The surface this nanobody covers on endoribonuclease YbeY, from a Candidatus Manganitrophaceae bacterium, spans a long loop, neighboring strands and helical segments. It mixes aromatic and methionine side chains with acidic groups and exposed backbone.

Target sequence: MIQVRNWTRQILLLQKFENGEVNVIFVNNRRIRDYNRDYRKIDRATDVLSFPMREGFGGDLHPDFLGDVMISLEMTEAEAKSYARAMDEQLLILLIHGILHLMGYDHEGSEAEEKKMIRRERFILKKIQDRSRGI

Starting nanobody: QVQLQESGGGLVQAGGSLRLSCTYSGQTFNIAAMGWFRQAPGKERETVATILGPSGYTQYADAVKGRFTISRDNAKDTVYLEMNSLKPEDTAVYYCASGSYIRGTLKPTNWGQGTQVTVSS

Backbone model:
Amino acid sequence: MIQVRNWTRQILLLQKFENGEVNVIFVNNRRIRDYNRDYRKIDRATDVLSFPMREGFGGDLHPDFLGDVMISLEMTEAEAKSYARAMDEQLLILLIHGILHLMGYDHEGSEAEEKKMIRRERFILKKIQDRSRGI
Amino acid sequence: QVQLQESGGGLVQAGGSLRLSCTYSGQTFNIAAMGWFRQAPGKERETVATILGPSGYTQYADAVKGRFTISRDNAKDTVYLEMNSLKPEDTAVYYCASGSYIRGTLKPTNWGQGTQVTVSS
Repeated sequence: MIQVRNWTRQILLLQKFENGEVNVIFVNNRRIRDYNRDYRKIDRATDVLSFPMREGFGGDLHPDFLGDVMISLEMTEAEAKSYARAMDEQLLILLIHGILHLMGYDHEGSEAEEKKMIRRERFILKKIQDRSRGI
Repeated sequence: QVQLQESGGGLVQAGGSLRLSCTYSGQTFNIAAMGWFRQAPGKERETVATILGPSGYTQYADAVKGRFTISRDNAKDTVYLEMNSLKPEDTAVYYCASGSYIRGTLKPTNWGQGTQVTVSS
């Protein structure tokens, strides 16, 4: 997944955290449902889960490690078809969402926090897509 | 609730090796992190090594990097700390801890009782 690595670096650069480290894990719907139930207490499949790890456990041993982003490829494919998008575009959208969540954005908080996250997601997506086209 | 039990401490000469074990039980599927910590007499508890998240990402304190290895065996519900090239300054009580998410933040939630490691010169 060379493209996911390149996208991750671009997202982190745009977020002014170019030294950051993120692990991206691809799973099926059953696996991500198990993690969603166990860690979020929501017993259903989801498209992306974030496991923020920058603070809290272990002091400052890992100041540049942001955490894990877990993505269901099954749900990514289904959503890509549903929205009439390329698989790669849908995957990028979920990756941006997951990384912003590692960085503390909260789409389930206030309406203001949700709008802030959506605006940032759209900005990052556009910048990465424009770079791919040479603009 | 998660319960943690350390073992494997003892007295060893400088340059020697020890392996610490921490067996965890209870609601272990909620464990998002495991770590080893140590406290020498008169000093604050410090982080030695951690193993984090579904990925199993590992980190080490600078003082132990290259000498200590943290690992996890989920089949045995056990996390290990392999300690090589031990030095007198590694003398401490070593604690195992587990971490879980509390309102989205990874926090230490359970601690073992500790095991003494003594490294003689």

Numbering is sequential along each chain, without an antibody scheme. Structures and effects are computed rather than measured, with each effect drawn from a comparison of predicted interfaces.

What happens with L52Y/P108V, when the binder's L52 in CDR2 rests on target M53, F57 and F65, and its P108 in CDR3 also meets F57? The predicted effect is strongly negative. The tyrosine hydrogen-bonds to the backbone of target F57 but gives up the packing against both phenylalanines, while the valine keeps its contact. The ring may fit badly, though either mutation could be responsible.

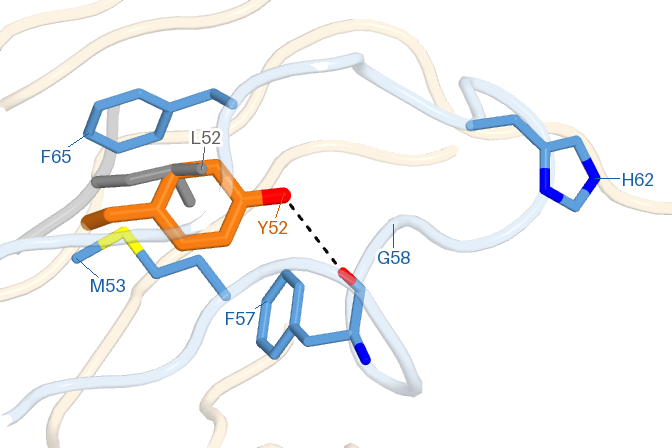
L52Y is shown with the old side chain in gray, the new one in orange and target residues, including M53, F57 and F65, in blue. Only one of the repeated predictions is pictured each time, with dashes for its possible hydrogen bonds; the description keeps to bonds found in a majority of the models.

What about L52R/G104Y, which replaces the same leucine and a CDR3 glycine that grazes target P52? This candidate is a better predicted binder and becomes the parent sequence. The arginine hydrogen-bonds to the backbone of target M53 and F57, and the tyrosine meets target R40, P52 and H101. A long hydrogen-bond donor plausibly suits this loop, but the credit cannot be divided.

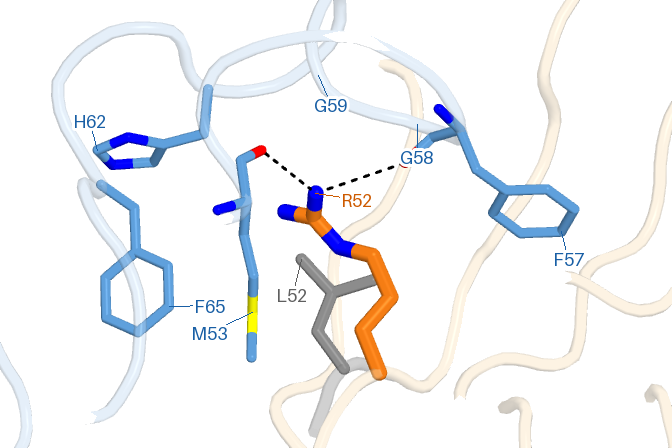
L52R is shown beside target M53, F57 and G58.

Does F29S matter, given that this CDR1 phenylalanine only brushes target D38 and Y39? Its predicted effect is positive, and it is carried forward. The serine makes equally faint contact, so the contacts do not explain the gain.

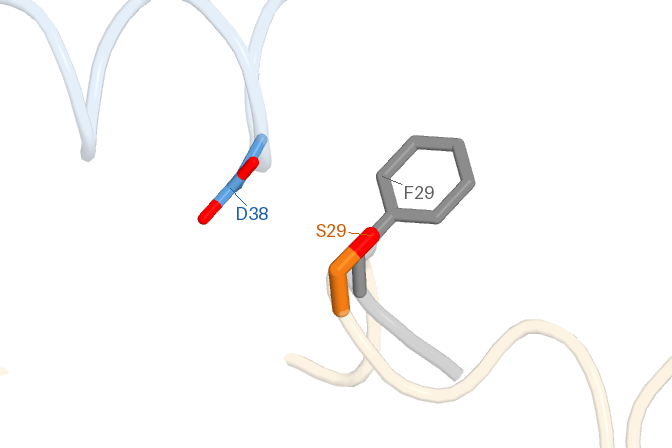
F29S is shown near target D38.

How does G99A fare, adding a methyl group where CDR3 skims target F57? It gives a poorer predicted binder. The alanine settles against F57, but binder R52 loses its packing there and binder Y104 leaves target R40, suggesting that the methyl disturbs its neighbors in this parent sequence.

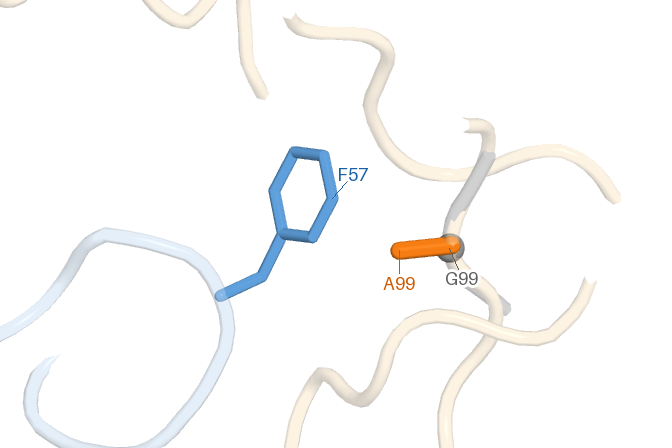
G99A is shown with target F57.

Binder T50 touches target F57, binder P54 sits among target I25, Y35, Y39, F51, D68 and M70, and binder Y101 hydrogen-bonds to the backbone of target F51 and P52, so what does T50I/P54W/Y101F do? The candidate is a far poorer predicted binder. The isoleucine and tryptophan find additional contacts, but binder positions 101, 31 and 52 lose their bonds to the target backbone. Both the missing hydroxyl and the tryptophan's bulk could contribute.

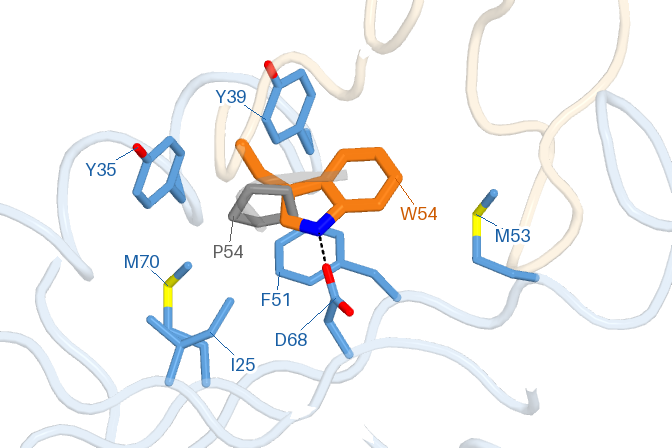
P54W is shown among target Y35, Y39, F51, D68 and M70.

What follows from M34R, at a CDR1 methionine in faint contact with target F57? Here the predicted effect is large and negative. The arginine is just as marginal a contact, while binder I31 and A32 lose their hold on target Y39 and binder S29 and N30 bond to target D38. CDR1 appears to shift in this background.

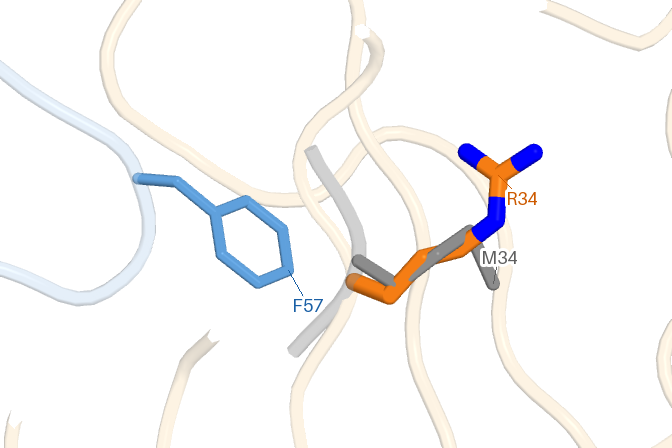
M34R is shown near target F57.

How about R52S/Y101L, replacing side chains that bond to the target backbone at M53 and F57, and at F51 and P52, respectively? A much poorer predicted binder results. The serine still touches target M53 and the leucine target F51 and P52, but those hydrogen bonds are gone. Serine is probably too short, and leucine has no polar tip.

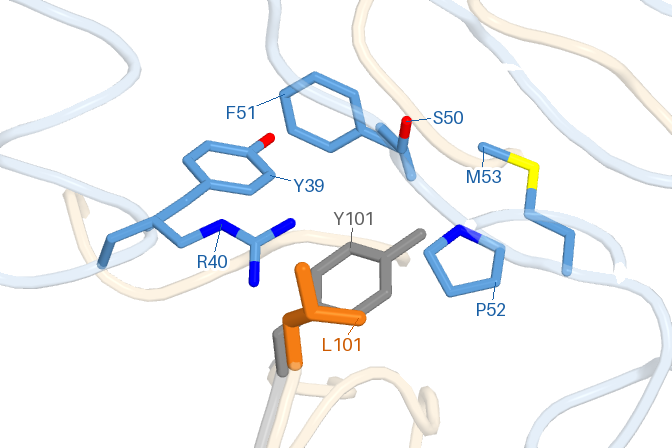
Y101L is shown with target Y39, F51 and P52.

What comes of T58I/G99A/Y104G, where binder T58 has no lasting contact, G99 skims target F57 and Y104 leans on target R40? The predicted effect is positive, and all three mutations enter the parent sequence. The alanine lies against target F57, and the restored glycine grazes target P52. Since G99A alone was unfavorable, its value may depend on its companions, or they may outweigh its cost.

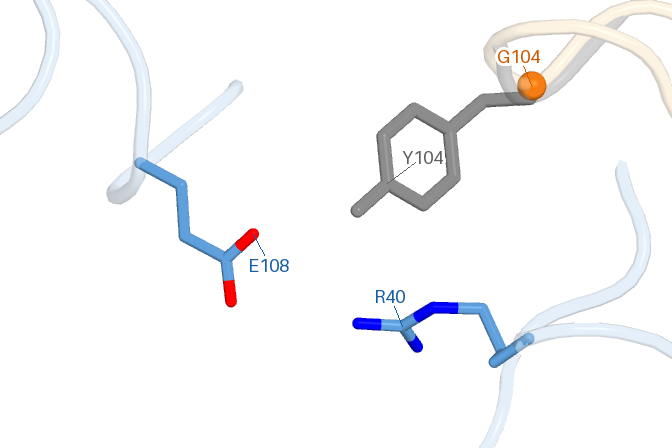
Y104G is shown with target R40 and E108.

And M34R/R103G, pairing the methionine near target F57 with a CDR3 arginine that has no steady partner on the target? This is a better predicted binder, so both mutations stay. Binder R34 remains marginal, G103 brushes target H107, and Y101 gains contact with target Y39. Removing one arginine may make the other acceptable, but the parent sequence has also changed since M34R was tried alone.

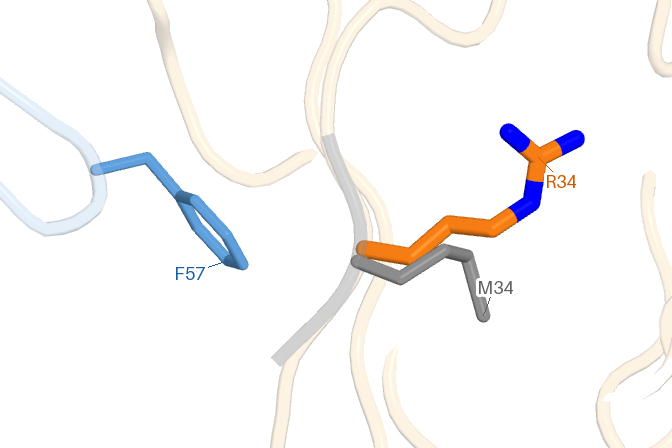
M34R is drawn alongside target F57.

What does I31F/G35V do in CDR1, where the backbone of I31 bonds to target Y39 and G35 lies just within reach of target F57? Its predicted effect is sharply negative. The new phenylalanine has no stable contact, and the valine reaches F57 while binder A33 and T50 lose it. The valine may crowd the space that holds this ring.

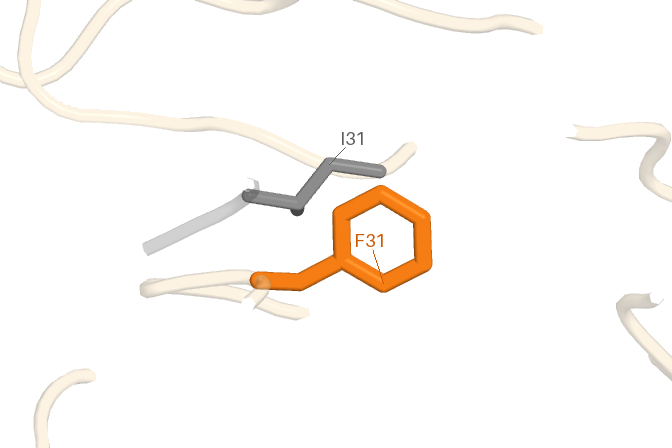
I31F is shown with no target residue close enough to draw.

Does Y57R change anything, at a CDR2 tyrosine resting on target F65? The predicted effect is about neutral, and the parent sequence stands. The arginine keeps that contact and forms a salt bridge with target E21, but binder S55 loses its bond to target N23, perhaps offsetting it.

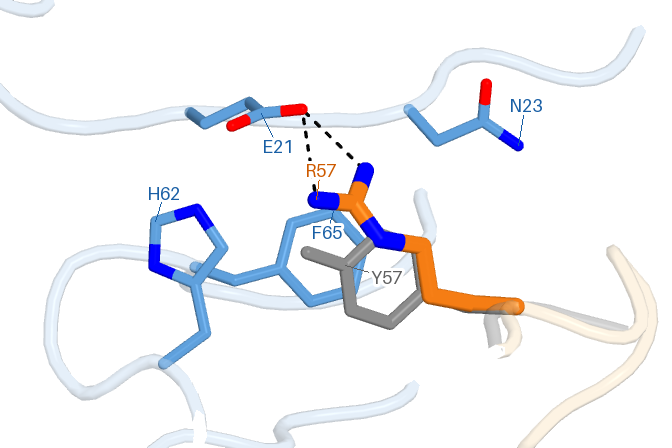
Y57R is shown with target E21, N23, H62 and F65.

Where does G53T/P108K lead, with binder G53 lightly touching target M53 and D68, and binder P108 set against target F57? It leads to a far poorer predicted binder. The threonine grazes target Y35 and Y39 and the lysine still meets F57, but binder R52 trades its bonds to target M53 and F57 for ones to F51 and D68. Losing the flexible glycine may reshape CDR2, and a charge beside the aromatic ring may also be costly.

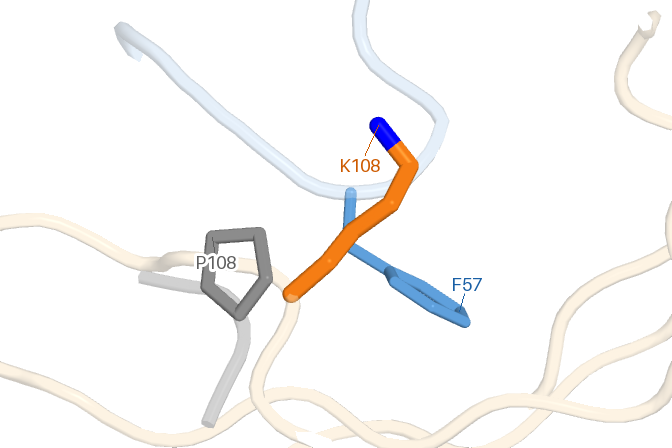
P108K is shown with target F57.

What of A32V/S55A, when binder A32 sits on target Y39 and binder S55 hydrogen-bonds to target N23 and D68? The predicted effect is negative. The valine stays on Y39, but binder P54 and Y101 come off it. The new alanine touches target I25 and keeps only the backbone bond to D68. Crowding and the lost hydroxyl are both plausible causes.

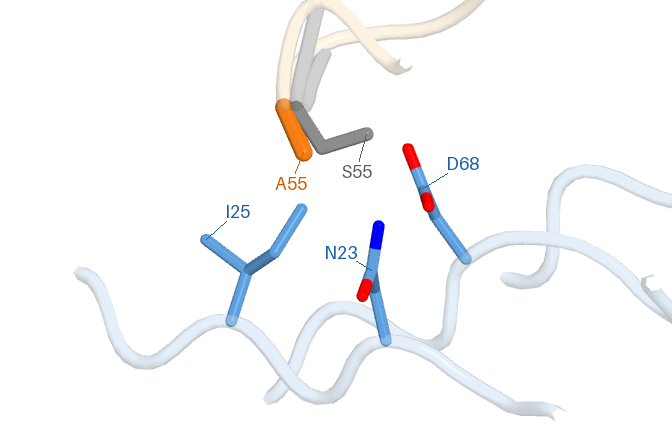
S55A is shown with target N23, I25 and D68.

How does the interface respond to G35T/R52I/P54E, which changes the glycine near target F57, the arginine bonded to the target loop and the proline against target Y35, Y39, F51, D68 and M70? This candidate is a much poorer predicted binder. It cannot be placed reliably on the target, so no new contacts can be read. A glutamate in a largely hydrophobic patch beside target D68 is one suspect.

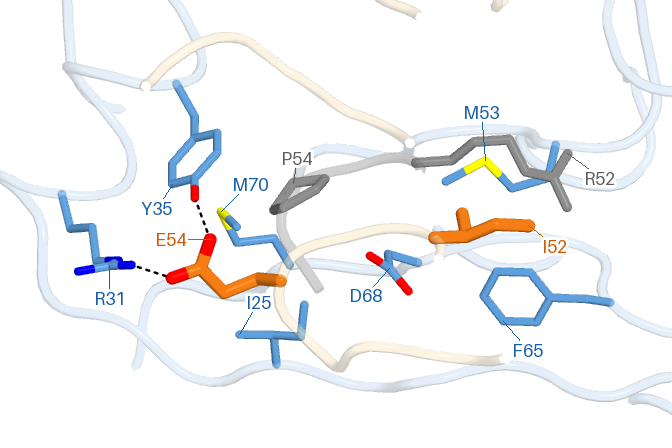
P54E and R52I are shown with target Y35, M53, F65, D68 and M70.

What is the effect of S98R, at a CDR3 serine on the fringe of target F57? The result is a poorer predicted binder. The arginine gains no firm contact, while binder N30 meets target D38 and binder Y101 leaves target Y39, so the cost is probably indirect.

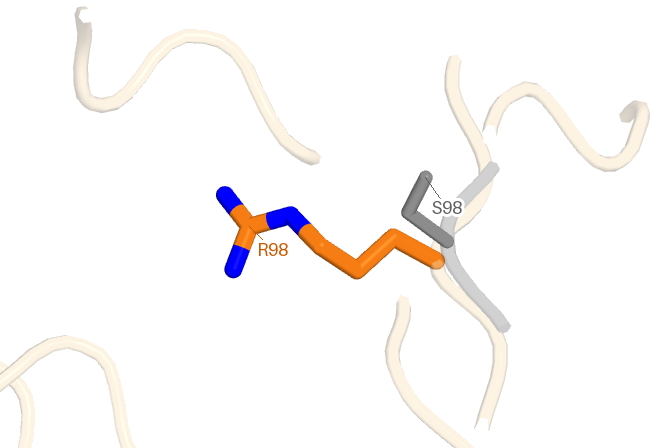
S98R is shown without target residues, as none is near enough.

What happens under R52L/S55A/Y57R, where binder R52 bonds to the backbone of target M53, F57 and G58, S55 bonds to target N23 and D68, and Y57 rests on target F65? The predicted effect is negative. The new arginine pairs with target E21, but the leucine and alanine make only nonpolar contacts. The salt bridge apparently cannot repay the lost hydrogen bonds.

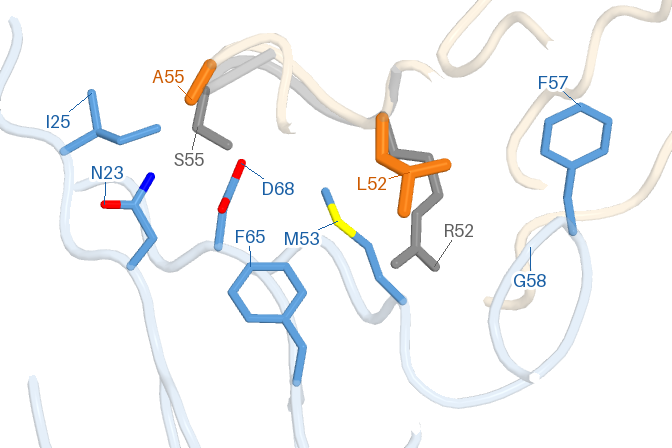
R52L and S55A are shown with target N23, M53, F57 and D68.

How does R52K/Y57F compare, replacing that same loop-bound arginine and the tyrosine on target F65? Predicted binding is essentially unchanged, and the parent sequence is kept. The lysine makes the same backbone bonds with less packing, and the new phenylalanine touches target H62 and F65. This suggests that reach and hydrogen bonding are what count at binder position 52.

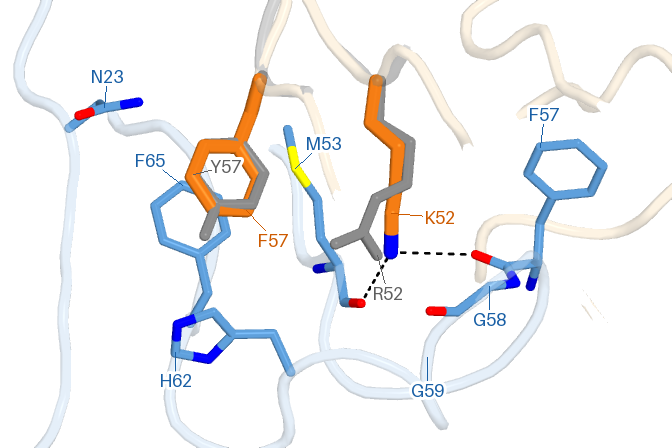
R52K and Y57F are shown with target M53, F57, G58, H62 and F65.

The best design overall carries F29S/M34R/L52R/T58I/G99A/R103G. It is a far better predicted binder than the start, with a confidently modelled interface.

Final sequence: QVQLQESGGGLVQAGGSLRLSCTYSGQTSNIAARGWFRQAPGKERETVATIRGPSGYIQYADAVKGRFTISRDNAKDTVYLEMNSLKPEDTAVYYCASASYIGGTLKPTNWGQGTQVTVSS

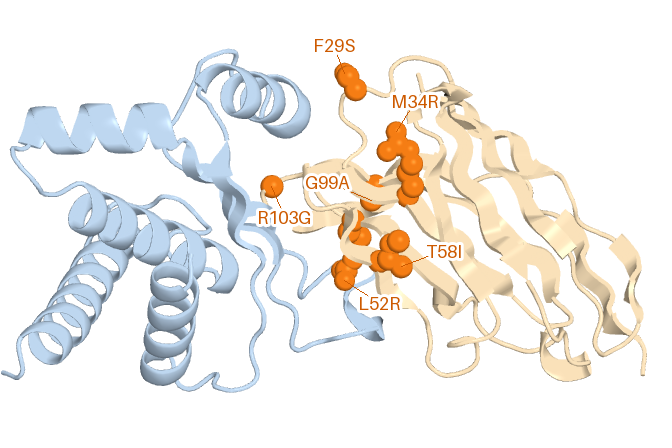
The final complex is shown with the target in pale blue, the binder in pale orange and side chains that differ from the start as orange spheres.

The predictions favor a binder that surrounds target F57 with small or nonpolar side chains, here A33, F37, T50, A97, A99, L106 and P108. They also favor hydrogen bonds to the target's exposed backbone, from arginine or lysine at binder position 52 and tyrosine at 101. A compact proline at 54 suits the aromatic patch, serine at 55 suits target N23 and D68, and binder I31 and A32 hold target Y39. Binder position 57 accepts an aromatic ring or arginine.

The predictions disfavor candidates that strip those hydrogen-bond donors, enlarge binder positions 32, 35, 53 or 54, or put charge at 54, 98 or 108, although most of this evidence comes from combined mutations. Changes at binder positions 34 and 99 are favored only in company, so they are best judged within the sequence that will carry them.